Side-chain swaps in a nanobody against a Vallitalea aminoacyl-tRNA synthetase class II domain protein

Target sequence: MHNDYSIFHHEYFCLDEKDTRYVEDLDNKICEFLKVFEAKNITIPTFITREILEKSGYFRNSQQQLTAVAVAHPNKYDHIQKEGNITDETSQLSEFYLTPAVCLHVYPMFENQIISEPFCLTAKAKGYRYEGGDHDGLQHVWEFNVRECIFIGSESYVRNCLKQMEEWLFQYILTIDKEATIQPAFDHFFGSDSELKAWKKFQLMNHMKRELIVHIDGREIALASFNYHGNKFSKTYHFDHDNVVSGCVGVGHERWLKLIKWVEEQKK

Starting nanobody sequence: QLQLVESGGGLVQAGGSMRLSCAASGTIFSYTMGWHRQAPGKQRELVAKIYESVTYYDDSVKGRFTISRDNTKNTVYLQMNSLKVEDTAVYYCAAYVRDDSLKIYWGQGTQVTVSS

Folding the sequences together gives this model.
């Protein structure tokens, strides 16, 4: 096959062999570095329950990102067969959603446990963020692939692991794009202007979120996020004995692919 | 809002050294900080960046310039060694800040003149 054949929809990507290799090579480099944390690879599903989303605050703070899973109504199978489609009238909501943040699956796995030693988990998984249907194939992609790293332990352990990830990823991106930076960031919560301003100030003062930022076609794009949770999840799932906290890193594969293609295009 | 003030510029002979300072009105340790320069008739160009312990240098200054910071003083430095006439420019300190709109905080600039 002599021509490139990837398809870049606004909502999701179909990658040819060349583009798949770029993403795999990136992910392999990240996994090689993760050995410094003795990271253990785990499996994360696409489906997530309402309970996990509710306990993480997604229905209060990030509901615009949610994708609910609907199924064919059992009493409508004949109707569906005749129509060749599912509609509002022939479907019903399931109890599941598509995962908007991969790390949310991890914290329930340790519910009611005592964490005696710090550790790192990692997973490659799909994430889904609807964003009100405002997809542009760059800043907002509905279906994406992420390398997630989760750190559980003391505050000093988690913050040190996050710092090492920040430094490694920043050093790596600078071999590709000289314009890259790491910058303070905040979660875009649902709320009034005054609530959002207060939350932004709190996150900045407590150094809770940073992002690896590049520019693609004049647009600001986050390639990775570095999140310190404090005890938010350890308290929610009752494994906060001895002040155990968490943090995570998410590395977006499709955005890295878009950057690499952009940089190569600018060299012409 | 964060304000940046450069100092340390002036006249220096080729082959000499100079240290620029950038004092910030608030904490800088969470930011990527940088130095840019603008020679007469040219566009402003990146010289160096720093985030935590990670640094980046433009090829034209690599090995001669060193960016560093002192978080207790909220200050970023640019140590310039083996200066060349081509290094003559106004040097600007930058802090890279992101929110809902793109922002780079710039200092007022300090003149560096390298004489032959």
């Amino acid at each position: 096959m002599h021509n490139d054949y990837s398809i870049f929809h606004h909502e999701y990507f179909c990658l040819d062999e060349k583009d798949t290799r770029y993403v795999e090579d990136l992910d392999n480099k990240i996994c090689e570095f993760l050995k410094v944390f003795e990271a253990k690879n785990i499996t994360i599903p696409t489906f997530i329950t309402r309970e996990i989303l509710e306990k993480s605050g997604y229905f209060r703070n990030s509901q615009q990102q949610l994708t609910a899973v609907a199924v064919a109504h059992p009493n409508k199978y004949d109707h569906i067969q005749k129509e060749g489609n599912i509609t509002d009238e022939t479907s019903q909501l399931s109890e599941f959603y598509l995962t908007p943040a991969v790390c949310l699956h991890v914290y329930p796995m340790f519910e009611n446990q005592i964490i005696s030693e710090p550790f790192c988990l990692t997973a490659k998984a799909k994430g889904y963020r609807y964003e009100g249907g405002d997809h542009d194939g760059l800043q907002h992609v509905w279906e994406f692939n992420v390398r997630e790293c989760i750190f559980i332990g003391s505050e000093s352990y988690v913050r040190n692991c996050l710092k090492q990830m920040e430094e490694w990823l920043f050093q790596y991106i600078l071999t590709i794009d000289k314009e890259a930076t790491i910058q303070p960031a905040f979660d875009h919560f649902f709320g009034s202007d005054s609530e959002l301003k207060a939350w932004k100030k709190f996150q900045l003062m407590n150094h809770m979120k940073r992002e690896l930022i590049v520019h693609i076609d004049g647009r600001e794009i986050a390639l990775a996020s570095f999140n310190y949770h404090g005890n938010k999840f350890s308290k929610t799932y009752h494994f906060d004995h001895d002040n155990v906290v968490s943090g995570c890193v998410g590395v977006g594969h499709e955005r890295w692919l878009k950057l690499i293609k952009w940089v190569e295009e600018q060299k012409k | 809002q964060l304000q940046l003030v450069e100092s340390g510029g002036g006249l220096v002979q080729a082959g000499g050294s100079m240290r620029l300072s950038c004092a910030a009105s608030g904490t800088i340790f969470s930011y990527t900080m940088g130095w840019h320069r603008q020679a007469p008739g040219k566009q402003r160009e990146l010289v160096a960046k720093i985030y935590e312990s990670v640094t980046y240098y433009d090829d034209s200054v690599k090995g001669r310039f060193t960016i560093s910071r002192d978080n207790t003083k909220n200050t970023v430095y640019l140590q310039m060694n083996s200066l060349k006439v081509e290094d003559t420019a106004v040097y600007y300190c930058a802090a890279y800040v992101r929110d809902d709109s793109l922002k780079i905080y710039w200092g007022q600039g300090t003149q560096v003149t390298v004489s032959s």

The target was an aminoacyl-tRNA synthetase class II (G/P/S/T) domain-containing protein from Vallitalea, and the binder was a 116-residue nanobody. Residues were numbered sequentially along each chain, with no antibody numbering scheme. Every structure and every verdict on binding came from computation, and none was measured.

On one side of the site, a target helix presented acidic E166 and E167 along with nonpolar F170 and L174. A loop through K178 and A180 led into a strand running from T181 to P184. Target L204, H207, R210, E211, I213 and E220 made up most of the remaining surface. The binder's CDR2 faced the helix and loop, CDR1 lay along the strand and reached target H207, and CDR3 extended from the strand toward target E220.

The first candidate carried Y56A and D99T, and scoring it suggested poorer binding than the starting design. Binder Y56 had rested against target L174 and K178, while D99 in CDR3 had only grazed target K200 and E220. The candidate could not be placed reliably, so its new contacts were unknown. Alanine may have been too short to cover the leucine and the lysine's hydrocarbon stem, though the two swaps were not tested apart. The starting sequence remained the working design.

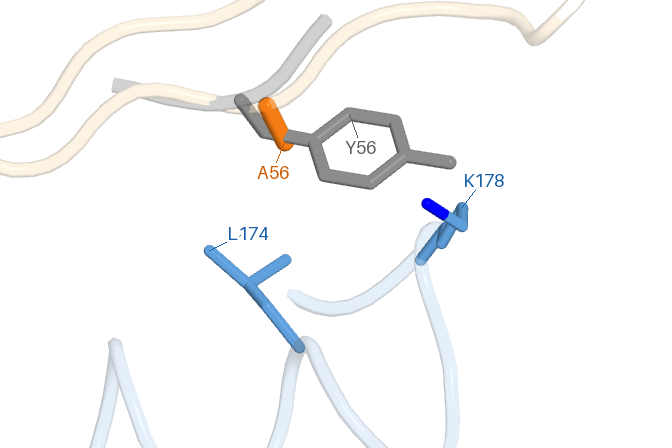
Binder Y56A beside target L174 and K178, with the old side chain in gray, the new one in orange and target residues in blue. In every panel, a dashed line is a polar contact in that particular model; a bond that most other predictions lack is treated as absent in the text.

Next came Y51H with D99Y, and here the pair lowered predicted binding. Binder Y51 in CDR2 had hydrogen-bonded to target E166 and R210 while its ring lay against F170 and I182. No dependable pose emerged after the swaps. Histidine is shorter and more polar than tyrosine and plausibly could not fill both roles, although the added bulk at binder position 99 may also have mattered. Neither swap was kept.

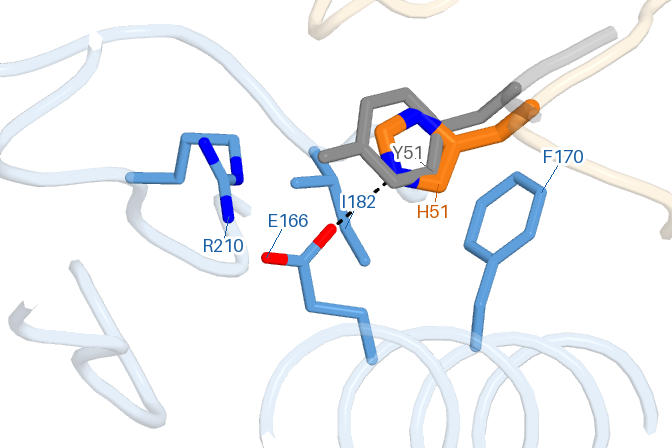
Binder Y51H among target E166, F170, I182 and R210.

Per the model, T32V with R98Y probably lowered affinity for the target. Binder T32 in CDR1 had touched target T181 and hydrogen-bonded to the backbone of I182. Binder R98 in CDR3 had lain along target Q183 and I213 and formed a salt bridge with E220. Valine keeps threonine's shape without its hydroxyl, and tyrosine lacks arginine's charge. Either loss could have accounted for the result, but the new arrangement was too uncertain to inspect. The working design was unchanged.

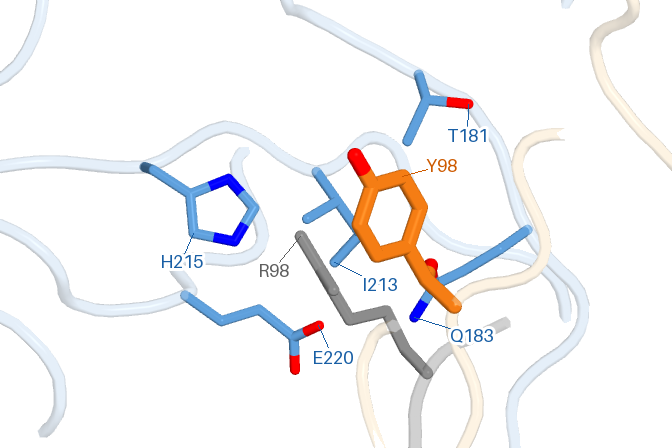
Binder R98Y with target T181, Q183, I213, H215 and E220.

What E52G and S101G produced together was much tighter predicted binding. Binder E52 in CDR2 had leaned on target K163 and E167, holding its negative charge close to those of E166 and E167. Glycine there only brushed E167. Binder position 101 in CDR3 made no consistent contact before or after. Elsewhere, binder T27 gained a contact with target H207, and binder S30 gained one with target R210. Relief of charge repulsion was the likeliest explanation, though E52G was never tested alone. Both swaps entered the working design.

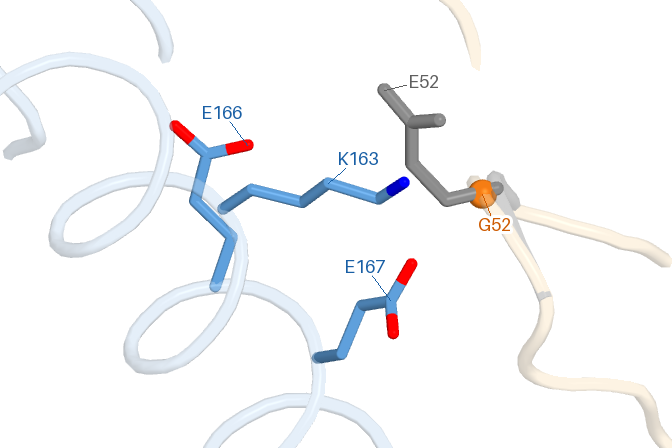
Binder E52G next to target K163, E166 and E167.

Under F29T and Y96T, computed affinity moved sharply downward. Binder F29 in CDR1 had sat against target H207, and binder Y96 in CDR3 against target T181 and Q183. With both rings replaced by a small branched side chain, the model found no convincing placement. Threonine presumably offered too little surface at one or both positions, and the pair was dropped.

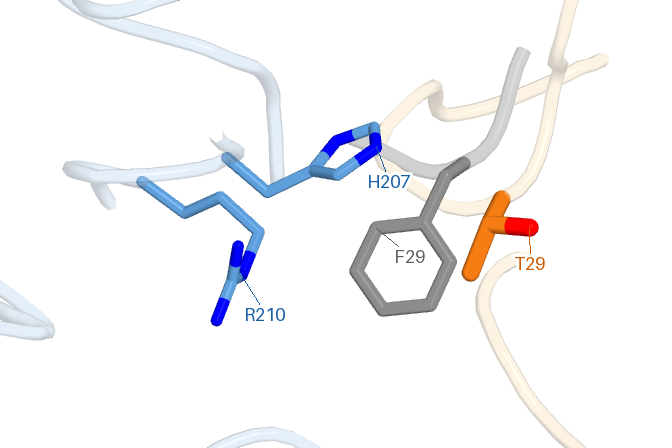
Binder F29T near target H207 and R210.

The candidate with Y56L and K103S was predicted to bind more avidly than the working design. Binder L56 kept the tyrosine's contacts with target L174 and K178, suggesting that an aliphatic side chain served this patch if it had enough reach. In CDR3, binder K103 had skimmed target H215 and G218, whereas S103 skimmed E220. These small differences did not clearly explain the gain or assign it to either swap. Both were carried forward.

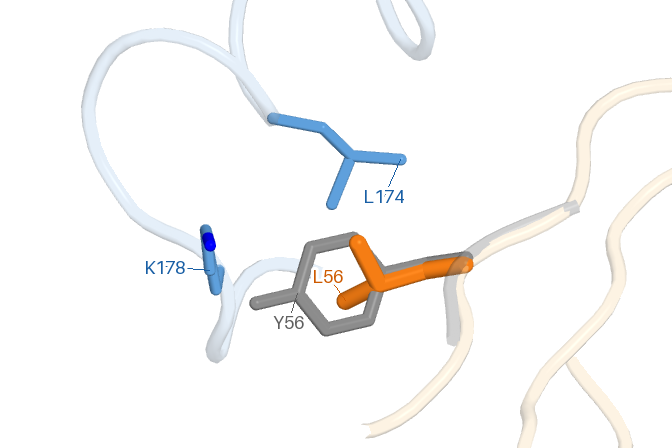
Binder Y56L against target L174 and K178.

Scoring S30A with Y96F suggested poorer binding than the updated working design. Each swap removed a hydroxyl. Binder S30 in CDR1 had contacted target P184 and hydrogen-bonded to R210. Alanine still touched R210 but lost both the bond and P184. Binder F96 stayed on target T181 but no longer reached Q183. One or both hydroxyls therefore seemed useful, and the working design retained them.

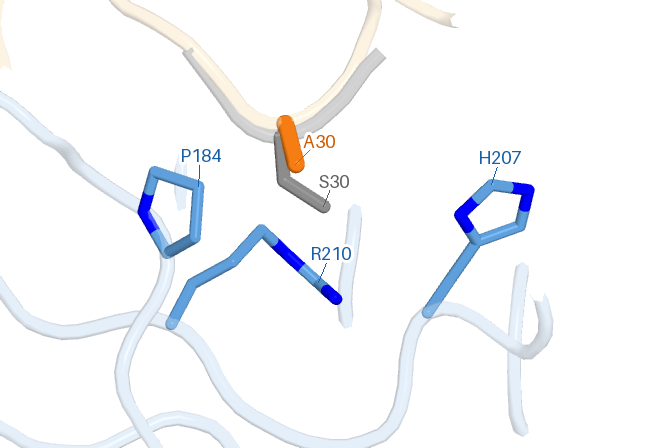
Binder S30A with target P184, H207 and R210.

Another candidate combined Y31R and R98G, and here modelled binding fell. Binder Y31 in CDR1 had covered target P184 and L204, while arginine reached only P184. Binder G98 preserved the backbone hydrogen bond to target Q183. It gave up the arginine's contacts with target I213 and E220 and its salt bridge, which in this working design went to E211. Binder D99 gained a salt bridge with target K200, and binder S30 lost touch with target P184. The new ion pair apparently did not offset the losses, and the swaps were set aside.

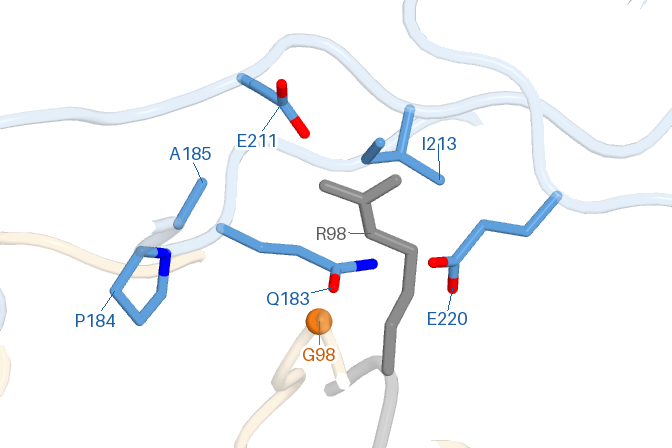
Binder R98G with target Q183, P184, A185, E211, I213 and E220.

Per the model, T32I with S103Y probably lowered affinity by a wide margin. Binder T32 had held the backbone of target I182 through both its own backbone and its hydroxyl. Isoleucine cannot make the side-chain bond, and its extra bulk might have pushed the two backbones apart. This fitted the earlier candidate containing T32V, which also lacked the hydroxyl. However, binder position 103, previously just within reach of target E220, had grown a large ring as well, and there was no trustworthy pose to separate the effects. Neither swap was kept.

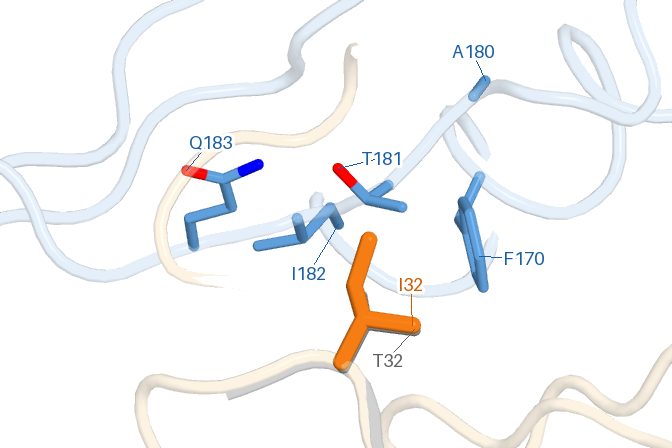
Binder T32I laid onto the working design's pose, with target F170, A180, T181, I182 and Q183.

What S30D and Y51R produced was far weaker predicted binding. Binder S30 and Y51 had both hydrogen-bonded to target R210, and the candidate's own contacts could not be established. Arginine at binder position 51 would have brought a positive charge near target R210 and the nonpolar F170 and I182. Aspartate at binder position 30 might in principle have paired with R210, but burying it beside target P184 could have been costly. The working design stood.

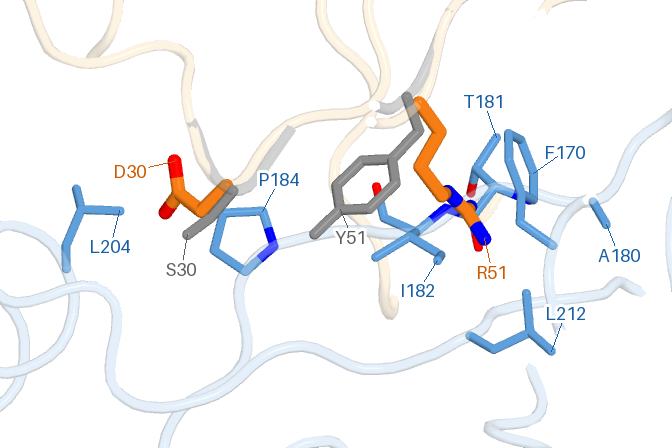
Binder Y51R and S30D laid onto the working design's pose, with target residues including F170, I182, P184 and L204.

Under Y51F and Y96Q, the binder's expected affinity dropped steeply. Phenylalanine retained a ring at binder position 51 but lacked the hydroxyl for bonding to target E166 and R210. Glutamine at binder position 96 replaced the ring that had rested on target T181 and Q183 with a flexible polar chain. The complex was too uncertain to read, so a need for the Y51 hydroxyl remained an inference. Both swaps were discarded.

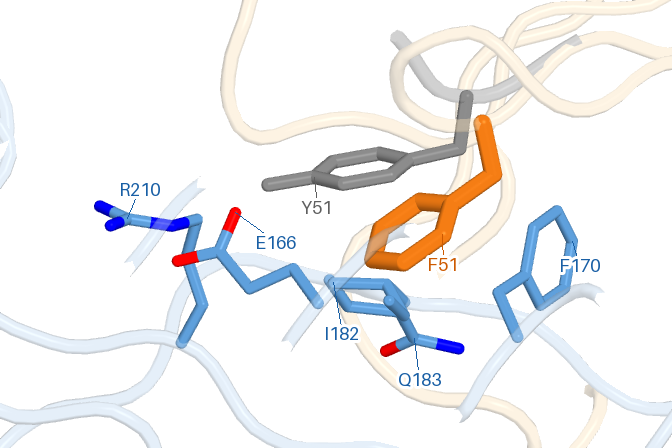
Binder Y51F laid onto the working design's pose, with target E166, F170, I182, Q183 and R210.

The candidate with Y96H and V97Q was predicted to bind much less avidly than the working design. Binder Y96 had covered target T181 and Q183, while its neighbour V97 had made only glancing contact with target Q183 and E220. No reliable placement was obtained. The smaller histidine ring may have covered the strand less well, or losing the valine may have altered the shape of CDR3. Neither swap went forward.

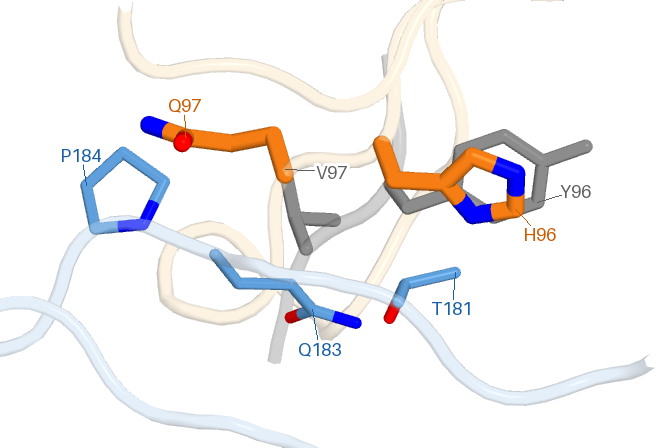
Binder Y96H and V97Q beside target T181, Q183 and P184.

Scoring F29L with S103F suggested much poorer predicted binding. Binder F29 had contacted target H207, and binder S103 had lain at the fringe near target E220. The new contacts were unresolved. Leucine is nonpolar but has no flat face to set against a histidine, a feature threonine had also lacked. Equally, both candidates with a ring at binder position 103 fared badly, so crowding there was possible. The working design was left as it was.

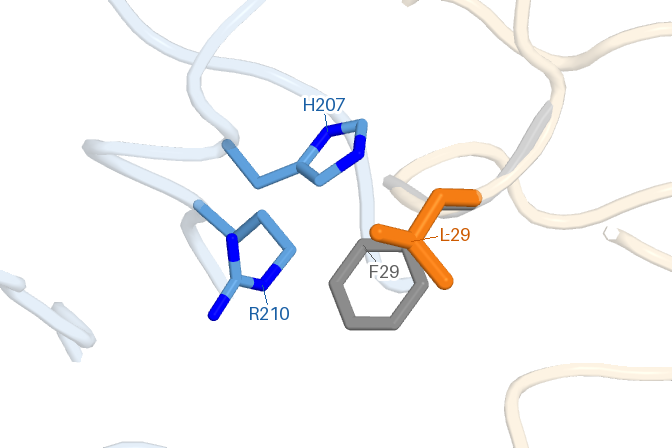
Binder F29L laid onto the working design's pose, near target H207 and R210.

S30Y was then paired with Y51E, and here computed binding fell a long way. Binder S30 had fitted against target P184 and R210, where a tyrosine may have been too large. Glutamate at binder position 51 removed the ring that had met target F170 and I182, and would have set an acid beside target E166. With no credible pose for the candidate, both explanations stayed tentative, and the swaps were not adopted.

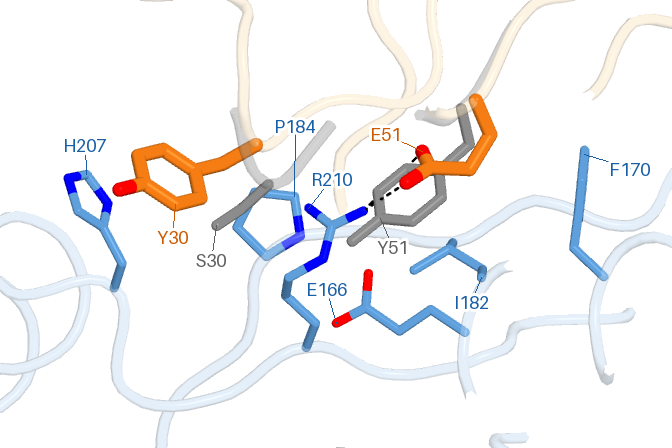
Binder Y51E and S30Y with target E166, F170, I182, P184, H207 and R210.

The best design overall carried E52G, Y56L, S101G and K103S. It was predicted to bind far better than the start, and its interface was modelled with moderate confidence.

Final nanobody sequence: QLQLVESGGGLVQAGGSMRLSCAASGTIFSYTMGWHRQAPGKQRELVAKIYGSVTLYDDSVKGRFTISRDNTKNTVYLQMNSLKVEDTAVYYCAAYVRDDGLSIYWGQGTQVTVSS

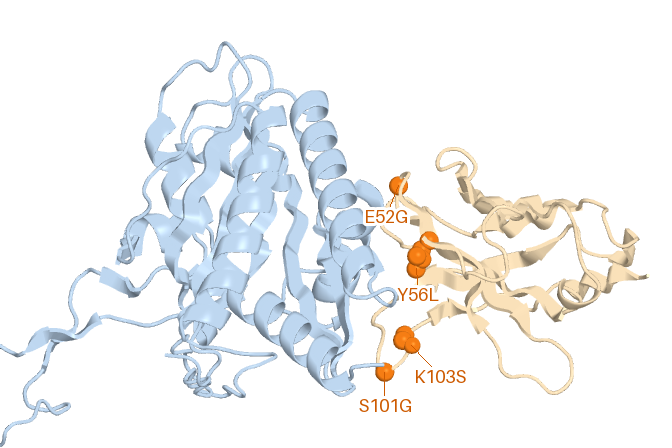
The whole final complex, with the target in pale blue, the binder in pale orange and the side chains that differ from the start as orange spheres.

Because the swaps came in pairs, the preferences at single positions were inferred. In CDR2, the predictions favored tyrosine at position 51, with a ring for target F170 and I182 and a hydroxyl for E166 and R210. They also favored a small, uncharged residue at binder position 52 beside the acidic helix, and a leucine-sized nonpolar side chain at 56 over target L174 and K178. Three binder contacts here were never varied: K49 bonded to the target backbone at K178 and A180, S53 bonded to target E167, and V54 rested on the helix.

In CDR1, the predictions favored aromatic F29 against target H207, aromatic Y31 against target P184 and L204, and small hydroxyl-bearing residues at binder positions 30 and 32 to bond with target R210 and the I182 backbone. In CDR3, they favored Y96 over target T181 and Q183, and the long, positive R98 reaching across target I213 toward E211 and E220, with small residues at binder positions 101 and 103. They weighed against an acid facing target E166 and E167, a charge at binder position 51, bulky side chains at binder positions 30, 32 or 103, and the removal of hydroxyls that hydrogen-bonded to the target.